Substitutions in an antibody Fv against a DUF86 domain-containing protein

The binder covers a mostly helical surface of a DUF86 domain-containing protein from Alphaproteobacteria, where a proline-containing loop links two helices rich in charged residues. Nothing here is measured: the structures are predicted, and every effect on binding comes from scoring them.

Target: MADVRDTLDDLALLIARAEHSVTNRTFDELVANDEAYDALTYRLAMIGETCKKSPDEIKARHPHVPWREMATFRNFASHDYFGVDANLVWQAARSLGPVKAIMLEEIARME

Starting Fv: VH: EVQLVESGGGLVQPGGSLRLSCAASGFTFSSYVMSWVRQAPGKGLEWVSLISNNGTTYYADSVKGRFIISRDNSKNTLYLQMNSLRAEDTAVYYCARDDQDTDLDVWGQGTTVTVSS VL: DIQLTQSPSFLSASVGDRVTITCRASQGSFGALAWYQQKPGKAPKLLIYGAIDLASGVPSRFSGSGSGTEFKLTISSLQPEDFATYYCQQYNPPTPLTFGQGTRLEIK

Co-folded model of the target and the binder:
Amino acid sequence: MADVRDTLDDLALLIARAEHSVTNRTFDELVANDEAYDALTYRLAMIGETCKKSPDEIKARHPHVPWREMATFRNFASHDYFGVDANLVWQAARSLGPVKAIMLEEIARME
Amino acid sequence: EVQLVESGGGLVQPGGSLRLSCAASGFTFSSYVMSWVRQAPGKGLEWVSLISNNGTTYYADSVKGRFIISRDNSKNTLYLQMNSLRAEDTAVYYCARDDQDTDLDVWGQGTTVTVSS
Amino acid sequence: DIQLTQSPSFLSASVGDRVTITCRASQGSFGALAWYQQKPGKAPKLLIYGAIDLASGVPSRFSGSGSGTEFKLTISSLQPEDFATYYCQQYNPPTPLTFGQGTRLEIK
Repeated sequence: MADVRDTLDDLALLIARAEHSVTNRTFDELVANDEAYDALTYRLAMIGETCKKSPDEIKARHPHVPWREMATFRNFASHDYFGVDANLVWQAARSLGPVKAIMLEEIARME
Repeated sequence: EVQLVESGGGLVQPGGSLRLSCAASGFTFSSYVMSWVRQAPGKGLEWVSLISNNGTTYYADSVKGRFIISRDNSKNTLYLQMNSLRAEDTAVYYCARDDQDTDLDVWGQGTTVTVSS
Repeated sequence: DIQLTQSPSFLSASVGDRVTITCRASQGSFGALAWYQQKPGKAPKLLIYGAIDLASGVPSRFSGSGSGTEFKLTISSLQPEDFATYYCQQYNPPTPLTFGQGTRLEIK
């Protein structure tokens, strides 16, 4: 229970940080700022790692969430850093709001 | 030793109904999303429906309103109630374990549904 | 709404050949793409998930690659047991599971 709660808290926090990377920026501004772009790719990679640690039962409650796609985010930081399409990075960061809402719902279920 | 075994297929007339079952063993059934996938004779694979571990259901447009997926976690069994059957529903119907990390990683052998006059 | 188109639809090859099958998605993705092998009269078998990861028990001659809209399945040295039909599949909510039309691989 505590380990699951920590995993969900970590995921919600990482998503909030990824959203922050794109909230007050245009796509061109993100790509032009290496530090911001690298921070976002790292946050997405950590989201992917944290999703793999999430319990099967939680993921199976939300099959409309792109768990499979999120699990592949780690590739941004390791296998193909220079080959990654920046538009996909941008779109990923902007599509995480519904996932964050589900994580907060699952956290509330545990309380 | 993970197994999925479908049953309930057969010959039925257009407009008829049929219920398919899928018996699961060798894994914690209540922890997984389950899917039905069908394959018409000589054709490719077509996803039909899935059900979350807690009962939320999703359907392909071609079957929405006619098919009802359900599960009984206490019996480790997945169901597909097929109503208002049409000739284009003729297919082998596969039960599959829908792992949220590794996709459709376990399949049954399939059960054949034939809809004809 | 995602459509998957495989090419070629049919391929004739010899034992020992290197074979590549392509799957194109109508919308870009990060690689939540799977490959399945199906022999006549049998259920499909998962080969690759996440575009690049081998499923348990799958020989290392199979490999997956690609991202965005173009993905490939490669068999590095074709064996007699590899003659089958291959399907790509993508799951990207809110779009349900989508399969490609299949690629039939036959012995030359």

Numbering is sequential along each chain. Binder residues carry HC (heavy chain) or LC (light chain), and unprefixed residues belong to the target. Each design is built on, and compared with, the best design so far.

1. LC F30Y adds a hydroxyl to a CDR-L1 ring that lies against E69, F73, L88 and A92. The design underperforms in silico. The tyrosine keeps the backbone hydrogen bond to T72 but trades L88 for Q91, suggesting that this largely hydrophobic patch prefers a nonpolar ring tip.

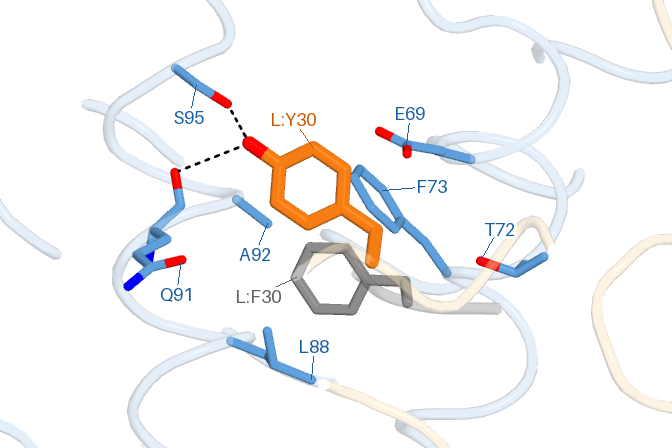
LC F30Y, with the old side chain in gray, the new in orange, and target residues including F73, L88 and Q91 in blue. In every panel, a dashed line is a polar contact in that particular model; the text goes by what most predictions agree on, which may be fewer bonds.

2. HC Y58N replaces a CDR-H2 ring resting on P63 in the target's loop. It is predicted to impair binding. Asparagine makes no lasting contact, probably because it lacks the reach and flat face that let an aromatic ring cover proline.

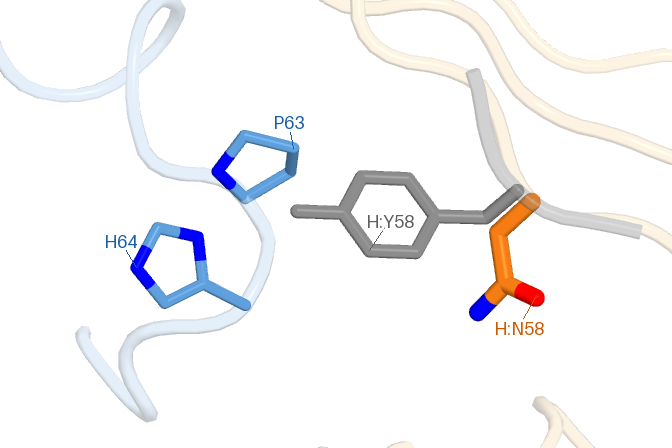
HC Y58N with P63 and H64.

3. LC Y91I alters a CDR-L3 tyrosine that contacts P63 and R68 and hydrogen-bonds to the P63 backbone. Predicted binding is about the same. Isoleucine keeps only the R68 contact, while LC P94 now meets H64, which may offset the loss. The tyrosine stays.

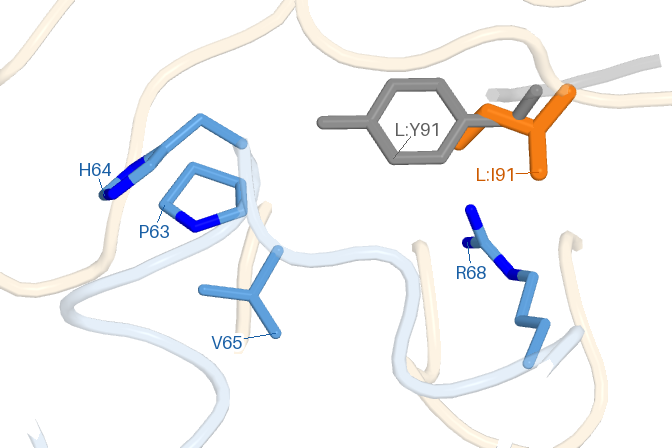
LC Y91I with P63, H64, V65 and R68.

4. LC P93R changes a CDR-L3 proline lying along H64, V65 and P66. The design is comparable by the score and is not kept. Arginine retains only P66, so the other contacts appear to matter little.

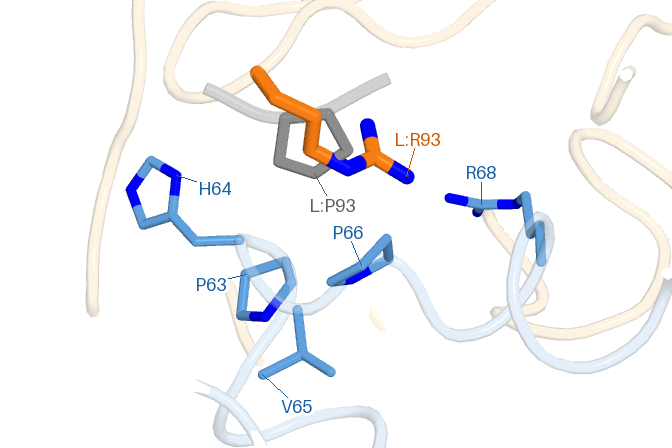
LC P93R beside H64, V65 and P66.

5. LC S29T adds a methyl group to a CDR-L1 serine that only grazes E69 and L88. The result is a far poorer predicted binder. The model cannot place it reliably on the target, so contacts offer no explanation. The loop's shape may depend on serine here.

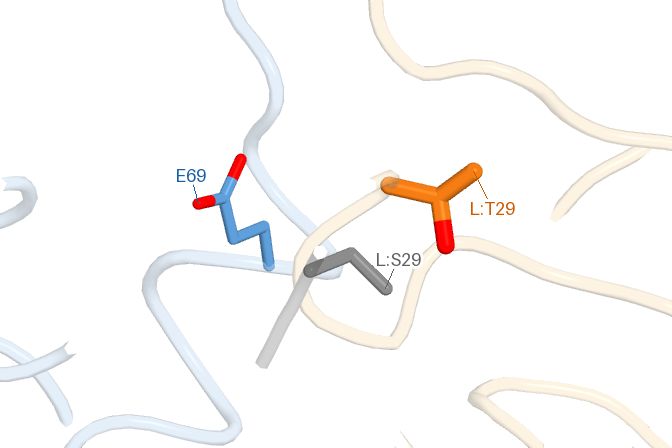
LC S29T with E69.

6. LC N92R puts a positive charge at a CDR-L3 position in marginal contact with E69. The design outperforms the start in silico and becomes the best design so far. Arginine also only brushes E69, so direct contacts do not explain the gain, though longer-range attraction to the carboxylate might.

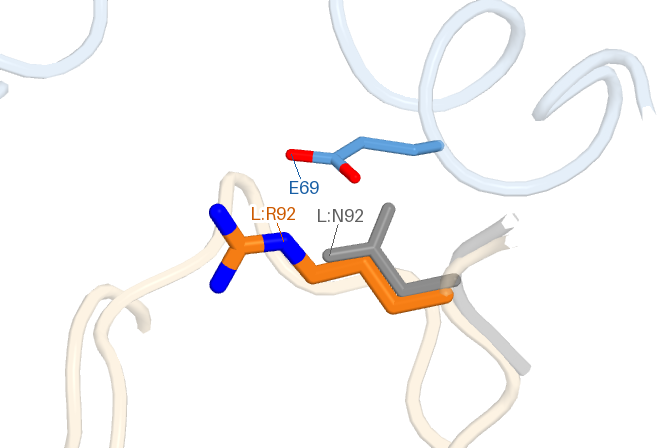
LC N92R with E69.

7. LC S29A removes the hydroxyl from the serine at the edge of E69 and L88. The design is inferior by the score. Alanine has no persistent contact, and although LC P93 gains V65, LC F30 loses a backbone hydrogen bond to E69. Taken with the threonine result, this suggests that serine's small size and hydroxyl both help position CDR-L1.

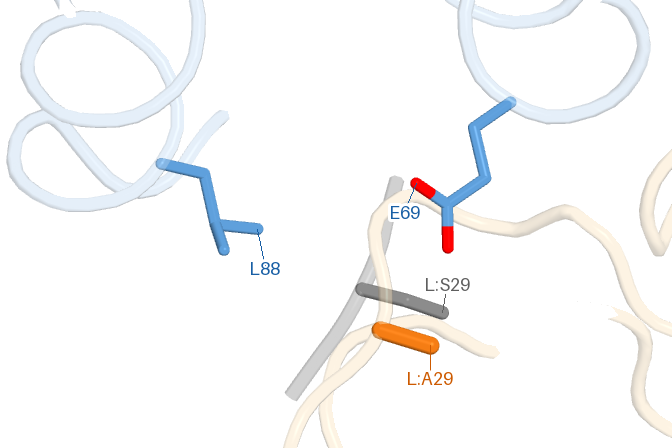
LC S29A with E69 and L88.

8. LC G31Q gives a side chain to a CDR-L1 glycine that scarcely reaches T72. It is predicted to improve binding and is carried forward with LC N92R. Glutamine lies against T72 and hydrogen-bonds to N75, while LC F30 shifts its packing from E69 and A92 to T72 and N75. The long amide probably suits these polar, uncharged helix residues.

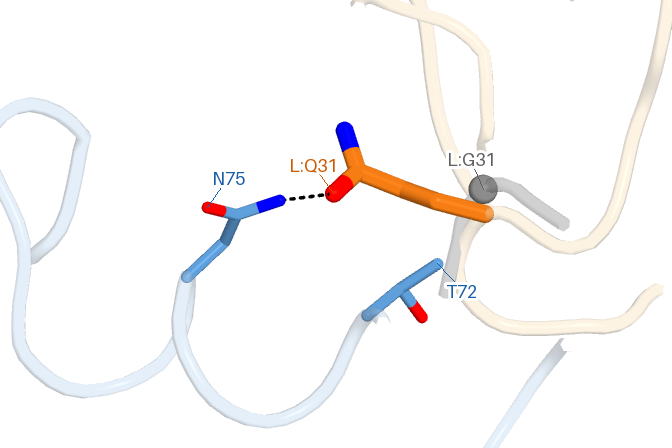
LC G31Q with T72 and N75.

9. HC S52N enlarges a CDR-H2 serine that sits against P63. The design underperforms by a wide margin in silico. Asparagine still touches P63, but the backbone hydrogen bond between HC N53 and A60 disappears, as does a hydrogen bond from HC Y58 to H64. The extra bulk may push CDR-H2 out of its close fit.

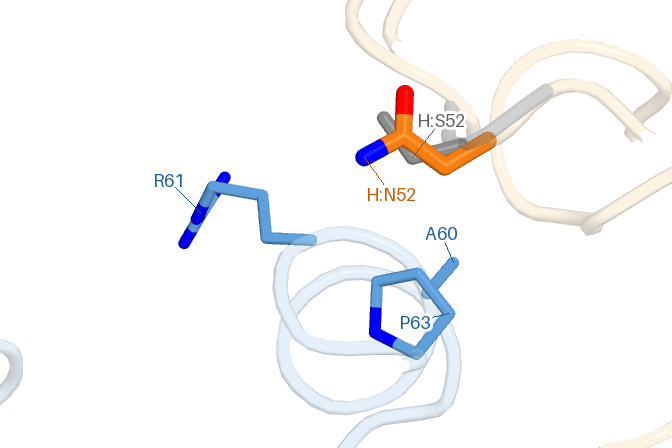
HC S52N with A60, R61 and P63.

10. HC V33A trims a CDR-H1 valine in contact with A60 and P63. This gives a poorer predicted binder. Alanine only skims A60, and HC Y58 loses its hold on H64. Valine's branched side chain likely fills a nonpolar space that a single methyl leaves open.

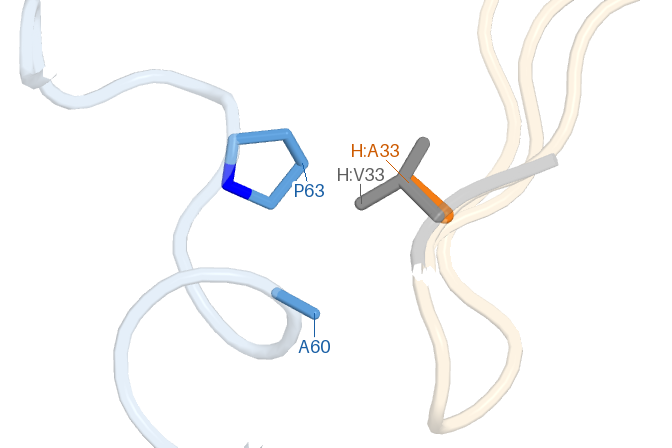
HC V33A with A60 and P63.

11. LC G50Y places a large ring at a CDR-L2 glycine that lightly touches T72. The design is far inferior by the score. Tyrosine contacts R68, A71 and T72, but HC Q100 loses its W67 contact and its backbone hydrogen bond with R68, and LC F30 loses its bond to E69. The ring seems to act as a wedge, gaining contacts at its neighbors' expense.

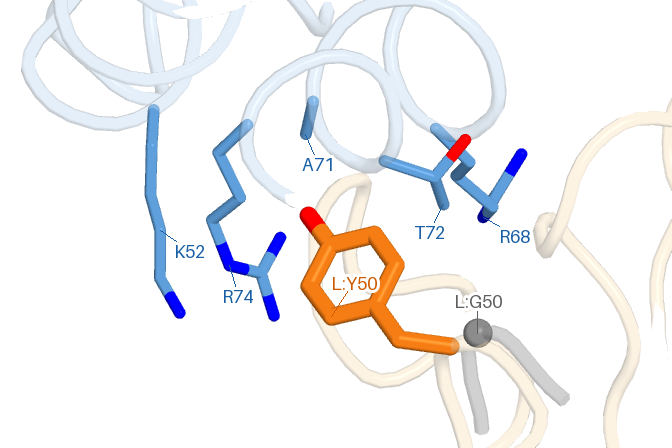
LC G50Y beside R68, A71 and T72.

12. HC Y32F/LC P96F changes a CDR-H1 tyrosine that grazes D56 and A60, together with a CDR-L3 proline that has no consistent target contact. The design is superior by the score, and both substitutions are kept. HC F32 remains peripheral, whereas LC F96 settles against P63 and H64, and HC Y58 gives up H64. Added aromatic packing on the loop is a plausible cause, but neither substitution is tested alone.

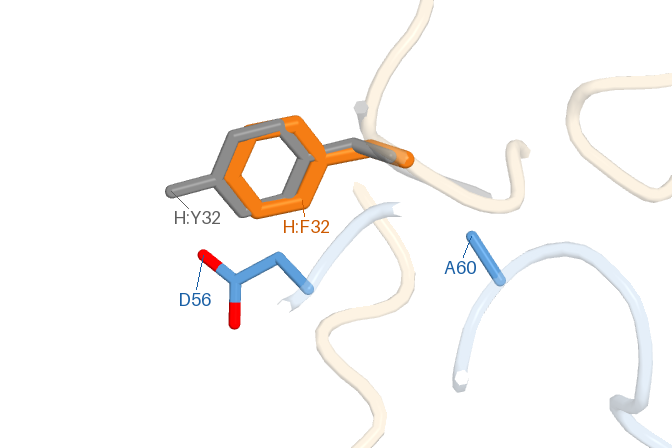
HC Y32F with D56 and A60.

13. HC D99W replaces a CDR-H3 aspartate that makes a backbone hydrogen bond to R68. It is predicted to impair binding severely. No dependable binding geometry emerges, so the cause is uncertain. The bulky indole may distort CDR-H3, or the lost negative charge may matter near R68.

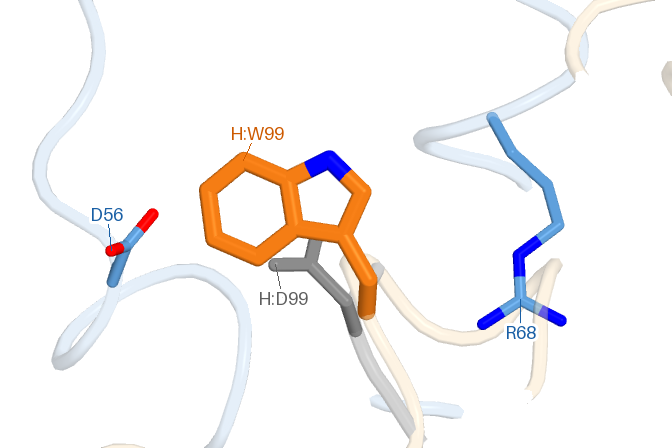
HC D99W laid onto the earlier design's pose, with D56 and R68.

14. HC Y58W widens the CDR-H2 ring that rests on P63. The design performs about equally in silico, and tyrosine is retained. Tryptophan keeps P63 and also reaches H64. Set beside the asparagine result, this suggests that an aromatic face on P63 is what counts.

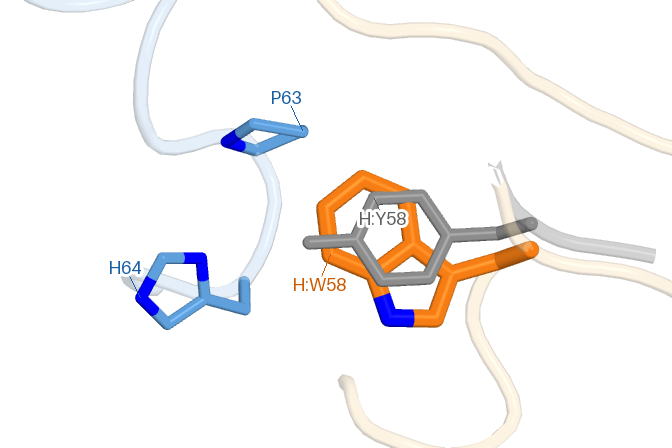
HC Y58W with P63 and H64.

15. HC D98Q neutralizes a CDR-H3 aspartate that forms a salt bridge with R68. The design is a much poorer predicted binder. Glutamine makes no stable contact, HC Q100 loses P63 and its backbone bond with R68, and LC F30 loses T72. The charge pair probably anchors R68 and organizes the contacts around it.

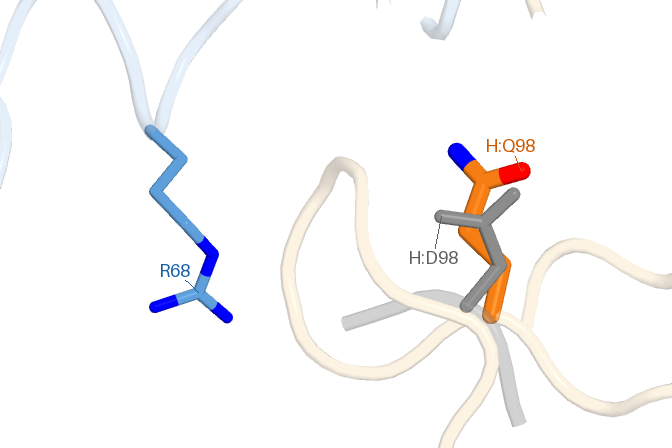
HC D98Q with R68.

16. HC S31V changes a CDR-H1 serine in glancing contact with D56, E57 and A60. Predicted binding is essentially unchanged, so serine stays. Valine leans on E57 while HC V33 loses P63, and the two effects may cancel.

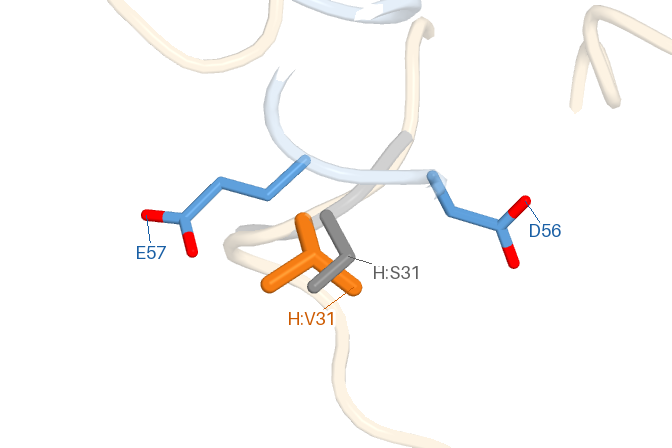
HC S31V with D56 and E57.

The best design overall carries HC Y32F and LC G31Q/N92R/P96F. It is a far better predicted binder than the start, and its interface is modelled with confidence.

Final Fv: VH: EVQLVESGGGLVQPGGSLRLSCAASGFTFSSFVMSWVRQAPGKGLEWVSLISNNGTTYYADSVKGRFIISRDNSKNTLYLQMNSLRAEDTAVYYCARDDQDTDLDVWGQGTTVTVSS VL: DIQLTQSPSFLSASVGDRVTITCRASQGSFQALAWYQQKPGKAPKLLIYGAIDLASGVPSRFSGSGSGTEFKLTISSLQPEDFATYYCQQYRPPTFLTFGQGTRLEIK

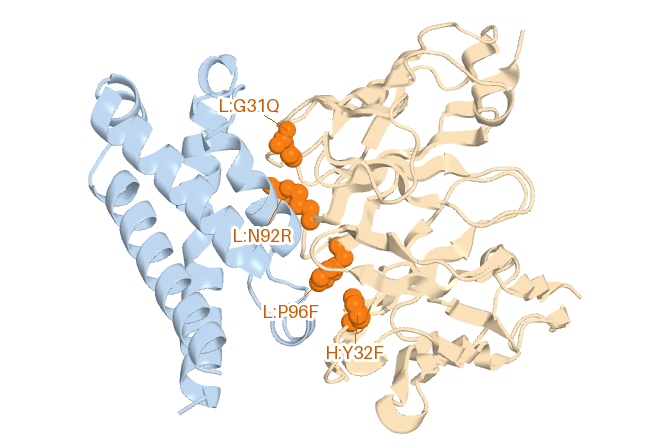
The final complex, with the target in pale blue, the binder in pale orange and the substituted side chains as orange spheres.

The predictions favor a binder that engages three neighboring regions. At R68 they favor acidic side chains: HC D98 and HC D103 form salt bridges, supported by backbone hydrogen bonds at HC D99 and HC Q100. Around A60, P63 and H64 they favor nonpolar packing, with valine at HC 33, an aromatic ring at HC 58, and a small serine at HC 52 that leaves HC N53 bonded to the target backbone. Phenylalanine at LC 96 joins this cluster, though it is tested only with HC Y32F. Along the helix from E69 to F76 they favor phenylalanine at LC 30, glutamine at LC 31 to reach N75, and arginine at LC 92 near E69.

The predictions tolerate the substitutions tried at HC 31, LC 91 and LC 93, without gain. They disfavor neutralizing HC D98, shrinking the side chains at HC 33 or HC 58, adding a hydroxyl to LC F30, replacing LC S29, and adding bulk at HC 52, HC 99 or LC 50. Even a small residue that hardly meets the target can be worth keeping.